User: The target is a lipocalin/cytosolic fatty-acid binding domain-containing protein from Alphaproteobacteria.

Target sequence: MRQLIWALIGVAALAGCAPEPSTSNLRDPKASISSASLFNAAKFGGTWQVVASGVPGCAGAQKWVWDGTGGYQVSGIDCAGVAKPLADRVVLTGPGGRLAARTGFNGEPIFVMWVDQDYRIAALGTPSGRWGMILSRQSPARPDLLKAAREVLDFNGYNLAKVSP

Starting nanobody, numbered sequentially along the chain: QLQLVESGGGLVQAGGSLRLSCTASGFSNSYGWFRQGPGKEREFVASILSSVSLTYYADSVKGRFTISRDNAKNTLYLQMNSLKSEDTAVYYCAAYPSGKYRSHSSPEGVAYWGKGTRVTVSS

This is the structural model for those sequences.
């Protein structure tokens, strides 16, 4: 009577409409990407909240403790790629908010693409587009600041449908 | 429907300066300049995200060209300094869609094009 199991198994086995390969890329890697030209490393220090990322539902604090010269000790939640604990050293690699972690942030270069004038919100990403996130001093973020940060992600080639709270 | 009208093109000596303008009939949050030289493909020059005044430049023009926008006049500018013969091209104003996945440095990411204005740099 129930040959539907055989037919459903057959359809599943013939699923030629397999999901598109997850590009895992949240942005077009051929698109231009830039980092903040007037980045102040000391002002970027302190506590940030992840208010959006490529990992659905990933949220929490990141503490960026500035060492006074070349980098940060960063702890909290790592929403780059998968949600996981973050405890890593992040160093400046160039002007304009270009940074590198040892193992955090999916082992990818960190670009602070933009931080607002008062360092209340920032858009972070990586050239490969494998991750992207918005950091805010407040959670929830102010709607106007969140909109601006999302516009920066979009302008740097990020697919906003893939970057959510 | 957004219309874009460029002006300010012309003949200029190498080492000289020229300012291009682009007037838009409506609003976009982001704009760009592209150019097409003789026998070449259309290439990125500069772009601006208006709401935060964030700008990007092609390496070939960085330090010589400046993109800016006057929001009150809905006008985009390209200030071109230290011009070279390689800058000879038709220059196009571009507007990007908003709220969609985009590449701001690729012609395929552009929603609206101007008709272009010709710049000739003589030696």
């Amino acid at each position: 009577m129930r040959q539907l199991i055989w037919a459903l198994i057959g359809v599943a086995a013939l699923a030629g409409c397999a999901p598109e390969p997850s590009t895992s890329n949240l942005r077009d890697p051929k698109a231009s990407i830039s980092s903040a030209s007037l980045f102040n490393a000391a002002k970027f220090g302190g506590t940030w909240q992840v208010v959006a990322s490529g990992v659905p539902g990933c949220a929490g604090a990141q503490k960026w403790v500035w060492d006074g010269t070349g980098g940060y000790q960063v702890s909290g939640i790592d929403c780059a790629g998968v949600a996981k604990p973050l405890a890593d050293r992040v160093v400046l690699t160039g002007p304009g908010g270009r940074l590198a972690a040892r193992t955090g942030f999916n082992g990818e270069p960190i670009f602070v693409m933009w931080v607002d004038q008062d360092y209340r919100i920032a858009a972070l990403g990586t050239p490969s587009g494998r991750w992207g996130m918005i950091l805010s001093r407040q959670s929830p973020a102010r709607p106007d600041l969140l909109k601006a940060a999302r516009e920066v992600l979009d302008f740097n080639g990020y697919n906003l449908a893939k970057v959510s709270p | 429907q957004l219309q874009l009208v460029e002006s300010g093109g012309g003949l200029v000596q190498a080492g000289g300066s020229l300012r291009l303008s682009c007037t838009a009939s409506g609003f976009s949050n982001s704009y760009g300049w592209f150019r097409q030289g003789p026998g070449k493909e259309r290439e990125f020059v500069a772009s601006i995200l208006s709401s935060v005044s964030l700008t990007y430049y092609a390496d070939s023009v960085k330090g010589r060209f400046t993109i800016s926008r006057d929001n009150a006049k809905n006008t985009l500018y390209l200030q071109m300094n230290s011009l070279k013969s390689e800058d000879t091209a038709v220059y196009y104003c571009a507007a990007y869609p908003s709220g969609k996945y985009r590449s701001h440095s690729s012609p395929e990411g552009v929603a609206y094009w101007g008709k272009g204005t010709r710049v000739t740099v003589s030696s």

Advisor: All structures and binding outcomes here are computed predictions, not measurements.

User: Should I prioritize the nanobody replacements L49→F and K100→R together?

Advisor: No, predicted binding falls sharply. L49 rests against the target's E151, V152 and F155, while K100 only grazes its D154. The variant has no reliable pose. Phenylalanine may be too bulky here, but the two replacements cannot be judged separately. The starting design remains the parent, the design on which each variant is built.

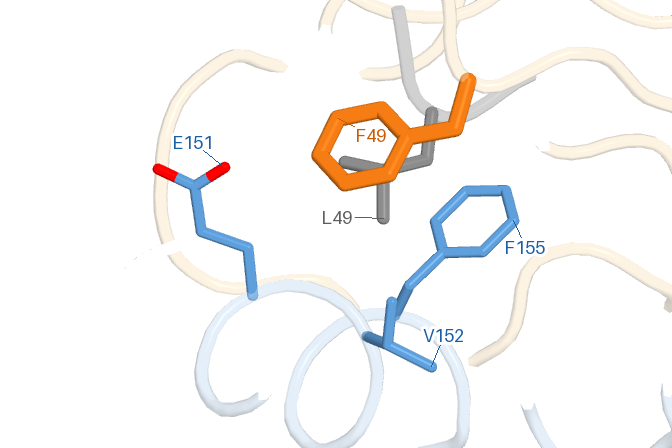
L49→F, with the old side chain in gray, the new one in orange, and target residues E151, V152 and F155 in blue. In every panel, a dashed line is a polar contact in that particular model; the text follows the consensus of the predictions, so the two can differ.

User: Is the S47→T variant a poorer binder than the parent?

Advisor: No, it is predicted to be about equivalent. Threonine's extra methyl group turns a glancing contact with target F155 into packing, but the binder's N29 loses its hydrogen bond to target E151. These changes may cancel, and S47 stays.

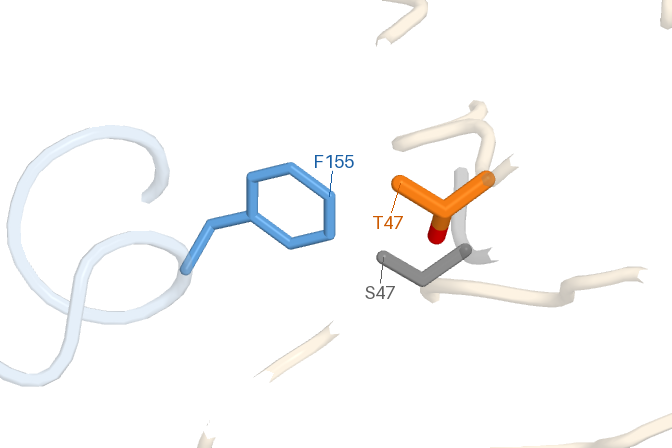
S47→T beside target F155.

User: Pick the word for binding with S47→I: stronger or weaker?

Advisor: Weaker, by prediction. Isoleucine also packs against target F155, and binder Y56 gains contact with target S32. However, binder S30 and H104 lose their packing on F155, and S105 loses a hydrogen bond to S32. The larger branched side chain may unsettle its neighbours, so the parent stands.

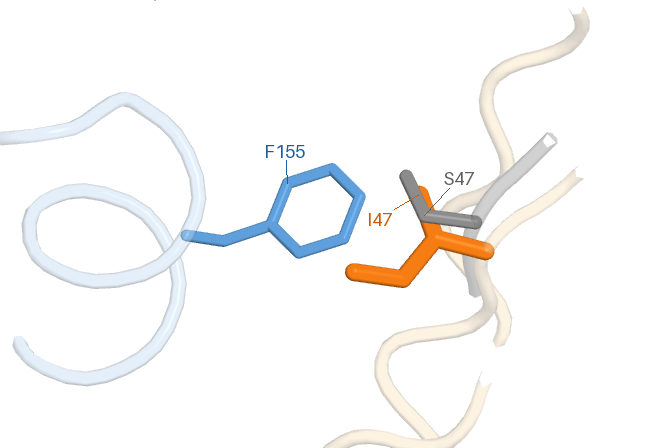
S47→I beside target F155.

User: Which way does affinity move with S28→R and Y101→G?

Advisor: Predicted affinity moves upward, and this variant becomes the parent. Position 28 has no steady target contact before or after. Y101 lies against target R27, D28 and G157 through N159, hydrogen-bonding to the D28 backbone. Glycine trades all this for a hydrogen bond from its own backbone to target D154. Its flexibility may let the loop settle better, though neither replacement is tested alone.

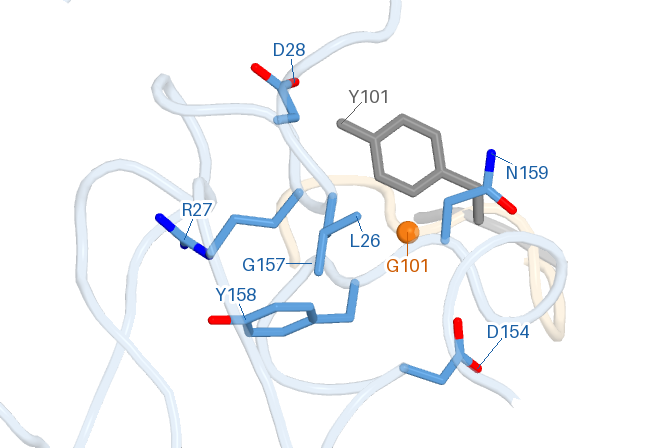
Y101→G with target residues including R27, D28, D154 and Y158.

User: Would L49→T with G99→E disrupt binding?

Advisor: Yes, severely in the prediction, so both are dropped. In the parent, L49 covers target E151, V152 and F155, and the G99 backbone hydrogen-bonds to target D154. No dependable pose emerges for the variant. Threonine offers less nonpolar surface, and glutamate could repel D154; either might contribute.

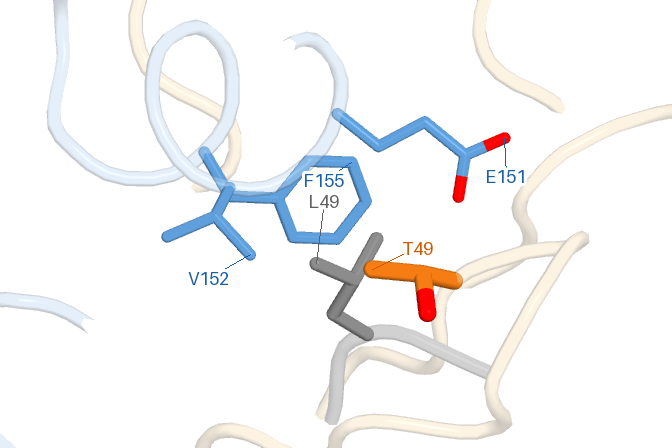
L49→T with target E151, V152 and F155.

User: Should I prioritize L49→K on its own?

Advisor: No, modelled binding falls. Lysine keeps contact with target E151 and F155 but loses V152, and the pose shifts. Binder V52 now reaches target A148, and Y56 reaches target S35 and the M113 backbone, but G99 loses its bond to D154. Despite the nearby glutamate, this spot seems to suit nonpolar leucine, which stays.

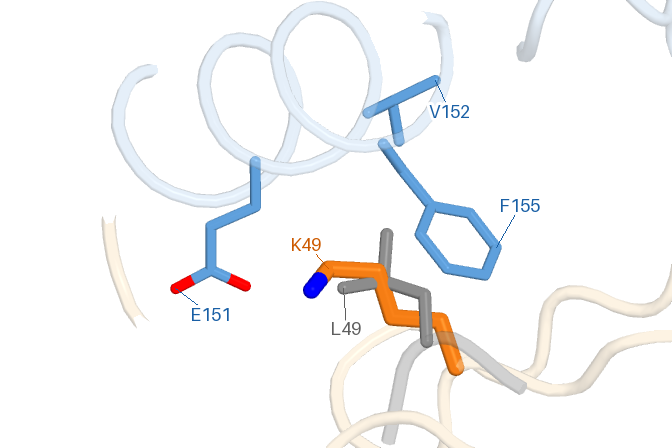
L49→K with target E151, V152 and F155.

User: Is the variant with P97→K and G101→A a poorer binder than the parent?

Advisor: Yes, it is predicted to be poorer, and it is set aside. P97 brushes target D154, whereas lysine makes no steady contact. Alanine only skims target D154, G157 and Y158, and the backbone bonds from both 99 and 101 to D154 disappear. Added packing by binder Y56 and Y96 does not compensate. Losing either proline's rigidity or glycine's freedom could reshape the loop.

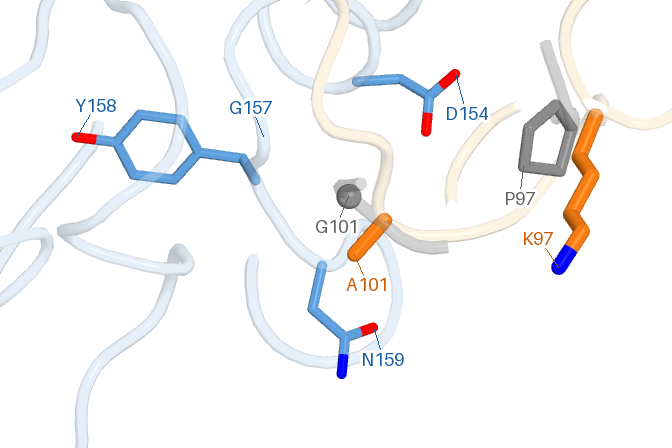
G101→A and P97→K with target D154, G157, Y158 and N159.

User: Stronger or weaker with G99→L and H104→L?

Advisor: Much weaker, as computed, so the parent is unchanged. L99 presses against target D154 in place of glycine's backbone hydrogen bond. L104 still meets target F155, but lacks histidine's bond to that residue's backbone and its contact with target S32. Putting a greasy group against a carboxylate is plausibly costly, though the blame may be shared.

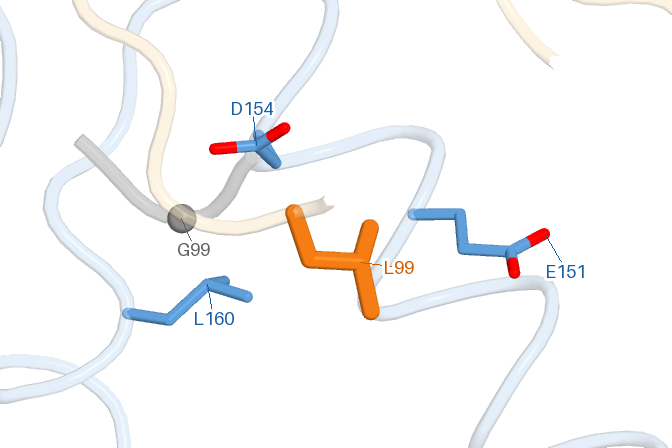
G99→L with target E151, D154 and L160.

User: Where does affinity go with L49→Y and H104→F?

Advisor: Steeply downward, by prediction, and neither is kept. The parent's L49 and H104 both touch target F155, and H104 hydrogen-bonds to its backbone. Two larger rings might crowd that area, but there is no trustworthy pose from which to read new contacts.

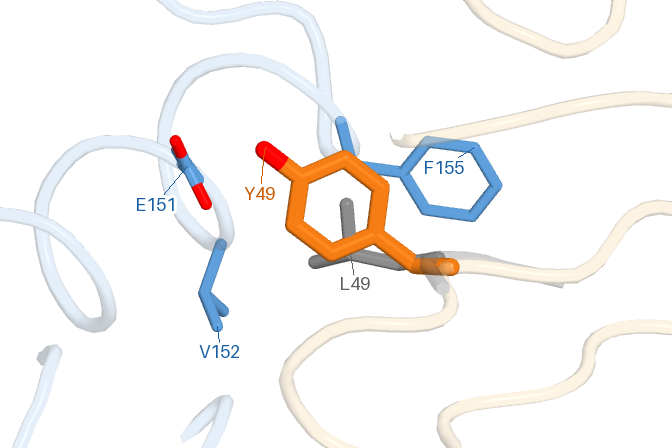
L49→Y with target E151, V152 and F155.

User: Would L49→I with S105→N disrupt binding?

Advisor: Yes, binding is expected to weaken, so the parent stands. Isoleucine holds target V152 and F155 but loses E151. Asparagine hydrogen-bonds to target S32, as serine does, and adds packing there. Binder V52 and Y96 also gain contacts, so the contacts do not readily explain the decline. Leucine's particular shape may matter.

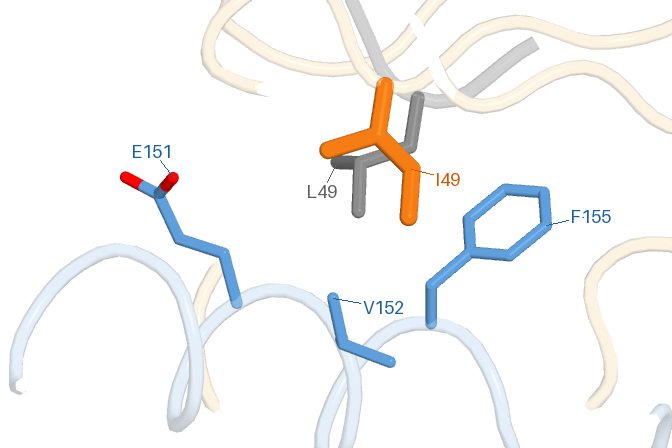
L49→I with target E151, V152 and F155.

User: Is L54→M worth prioritizing?

Advisor: Yes, predicted binding rises greatly, making this the parent. Methionine keeps leucine's contacts with target V152 and F155 and also reaches W114. Binder Y56 gains packing against target S32 and I33 and a hydrogen bond to the S34 backbone, while S105 loses its bond to S32. The longer, flexible side chain probably fits this hydrophobic patch better and may help seat Y56.

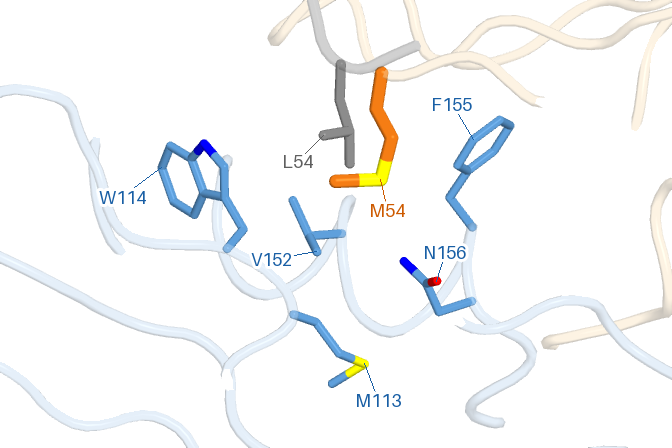
L54→M with target residues including W114, V152 and F155.

User: Do Y56→L and G101→S make a poorer binder?

Advisor: Yes, a poorer one in the prediction, and both are discarded. Leucine preserves tyrosine's packing but loses its hydrogen bonds to target S34 and N156. Serine merely grazes target D154, giving up glycine's backbone bonds to D154 and Y158, and G99 loses its D154 bond too. Other contacts come and go, but the missing hydrogen bonds at either site are a plausible cause.

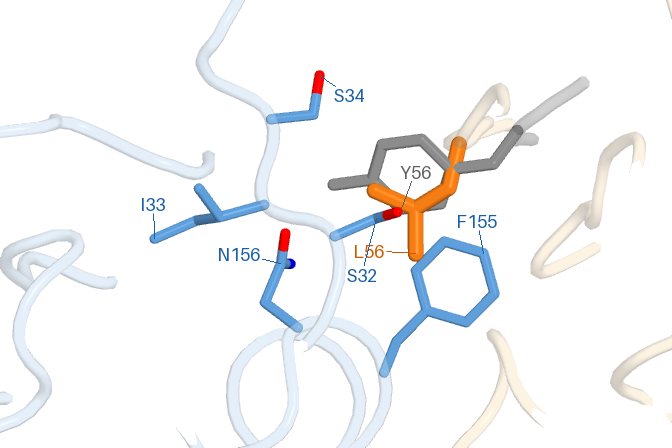
Y56→L with target S32, I33, S34, F155 and N156.

User: Which word fits N29→S with H104→V: stronger or weaker?

Advisor: Stronger, as modelled, and both pass into the parent. Serine sits against target E151 just as asparagine does, and valine against target F155 just as histidine does. Compact, nonpolar valine may suit that ring, but the contacts neither explain the gain nor assign it to one replacement.

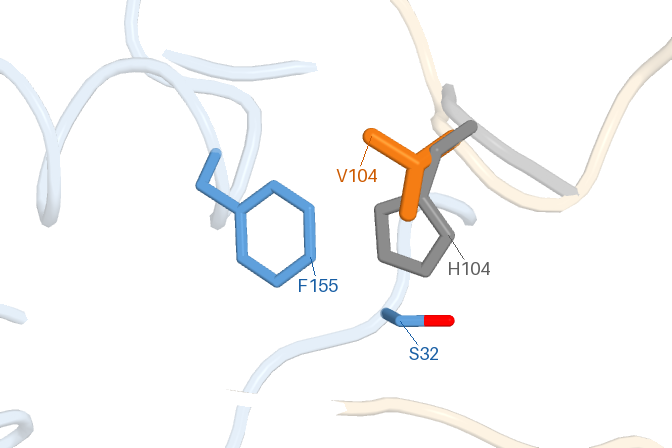
H104→V with target S32 and F155.

User: In which direction does S105→Y move affinity?

Advisor: Predicted affinity moves far downward, so S105 stays. Serine hardly meets target S32, while tyrosine packs against it and forms a hydrogen bond. These added contacts do not account for the loss; the large ring may be hard to accommodate.

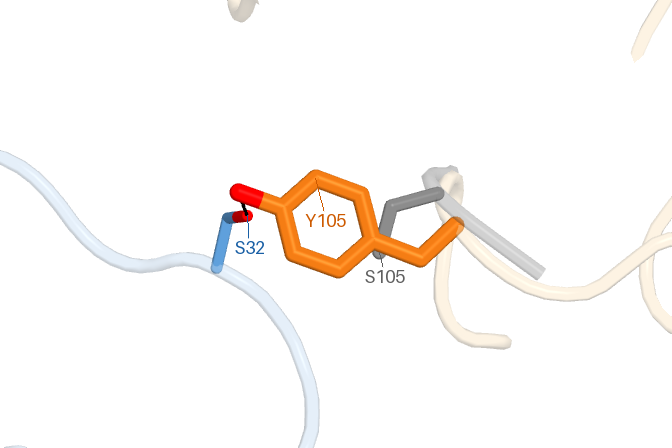
S105→Y beside target S32.

User: Would G99→R disrupt binding?

Advisor: Yes, computed binding weakens, and G99 stays. Glycine's backbone hydrogen-bonds to target D154 and the L160 backbone. Arginine only brushes those residues and A161, and binder G101 also loses its bonds to D154 and Y158. A complementary charge apparently cannot replace the close backbone approach that glycine allows.

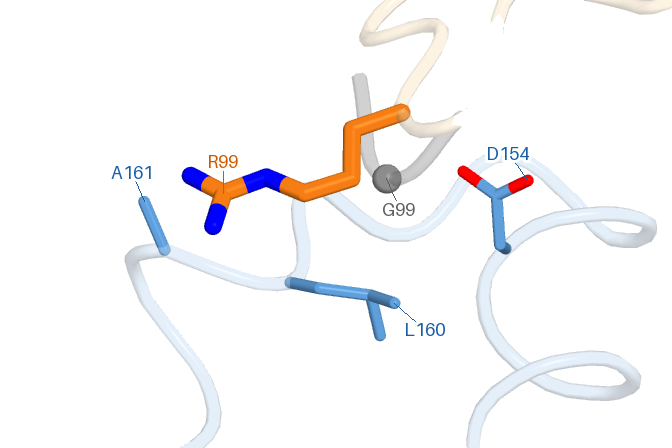
G99→R with target D154, L160 and A161.

User: Which design comes out best overall?

Advisor: The one carrying S28→R, N29→S, L54→M, Y101→G and H104→V. It is predicted to bind far better than the starting design, with a confidently modelled interface.

Its sequence: QLQLVESGGGLVQAGGSLRLSCTASGFRSSYGWFRQGPGKEREFVASILSSVSMTYYADSVKGRFTISRDNAKNTLYLQMNSLKSEDTAVYYCAAYPSGKGRSVSSPEGVAYWGKGTRVTVSS

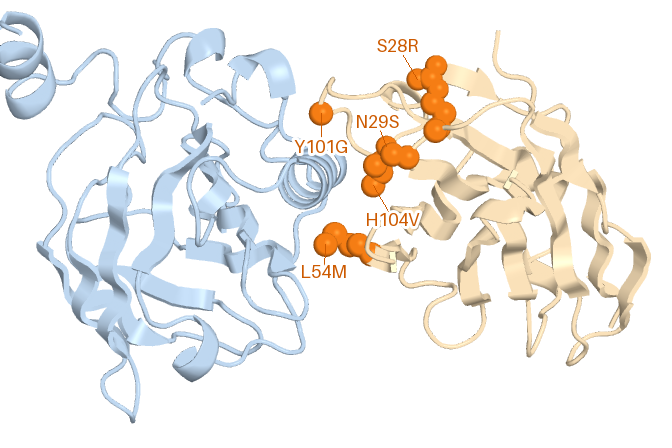
The final complex, with the target in pale blue, the binder in pale orange and side chains that differ from the start as orange spheres.

User: What does this target want from a binder?

Advisor: The predictions favor a snug, largely nonpolar cover over target V152 and F155. That means leucine at binder position 49, methionine at 54 and valine at 104, though valine's gain comes paired with N29→S. Around this core, binder V52 meets target W114, S51 hydrogen-bonds to target E151, and Y56 combines ring packing with hydrogen bonds to target S34 and N156. They also favor glycines at 99 and 101, where the binder's backbone bonds to target D154, Y158 and L160.

They disfavor lysine at 49, isoleucine at 47, arginine at 99 and tyrosine at 105, each tested alone. Other replacements of L49, Y56 or either glycine also fare worse, although that evidence comes from pairs. Keep 47 and 105 small, and avoid adding side-chain contacts at the expense of the loop's backbone hydrogen bonds.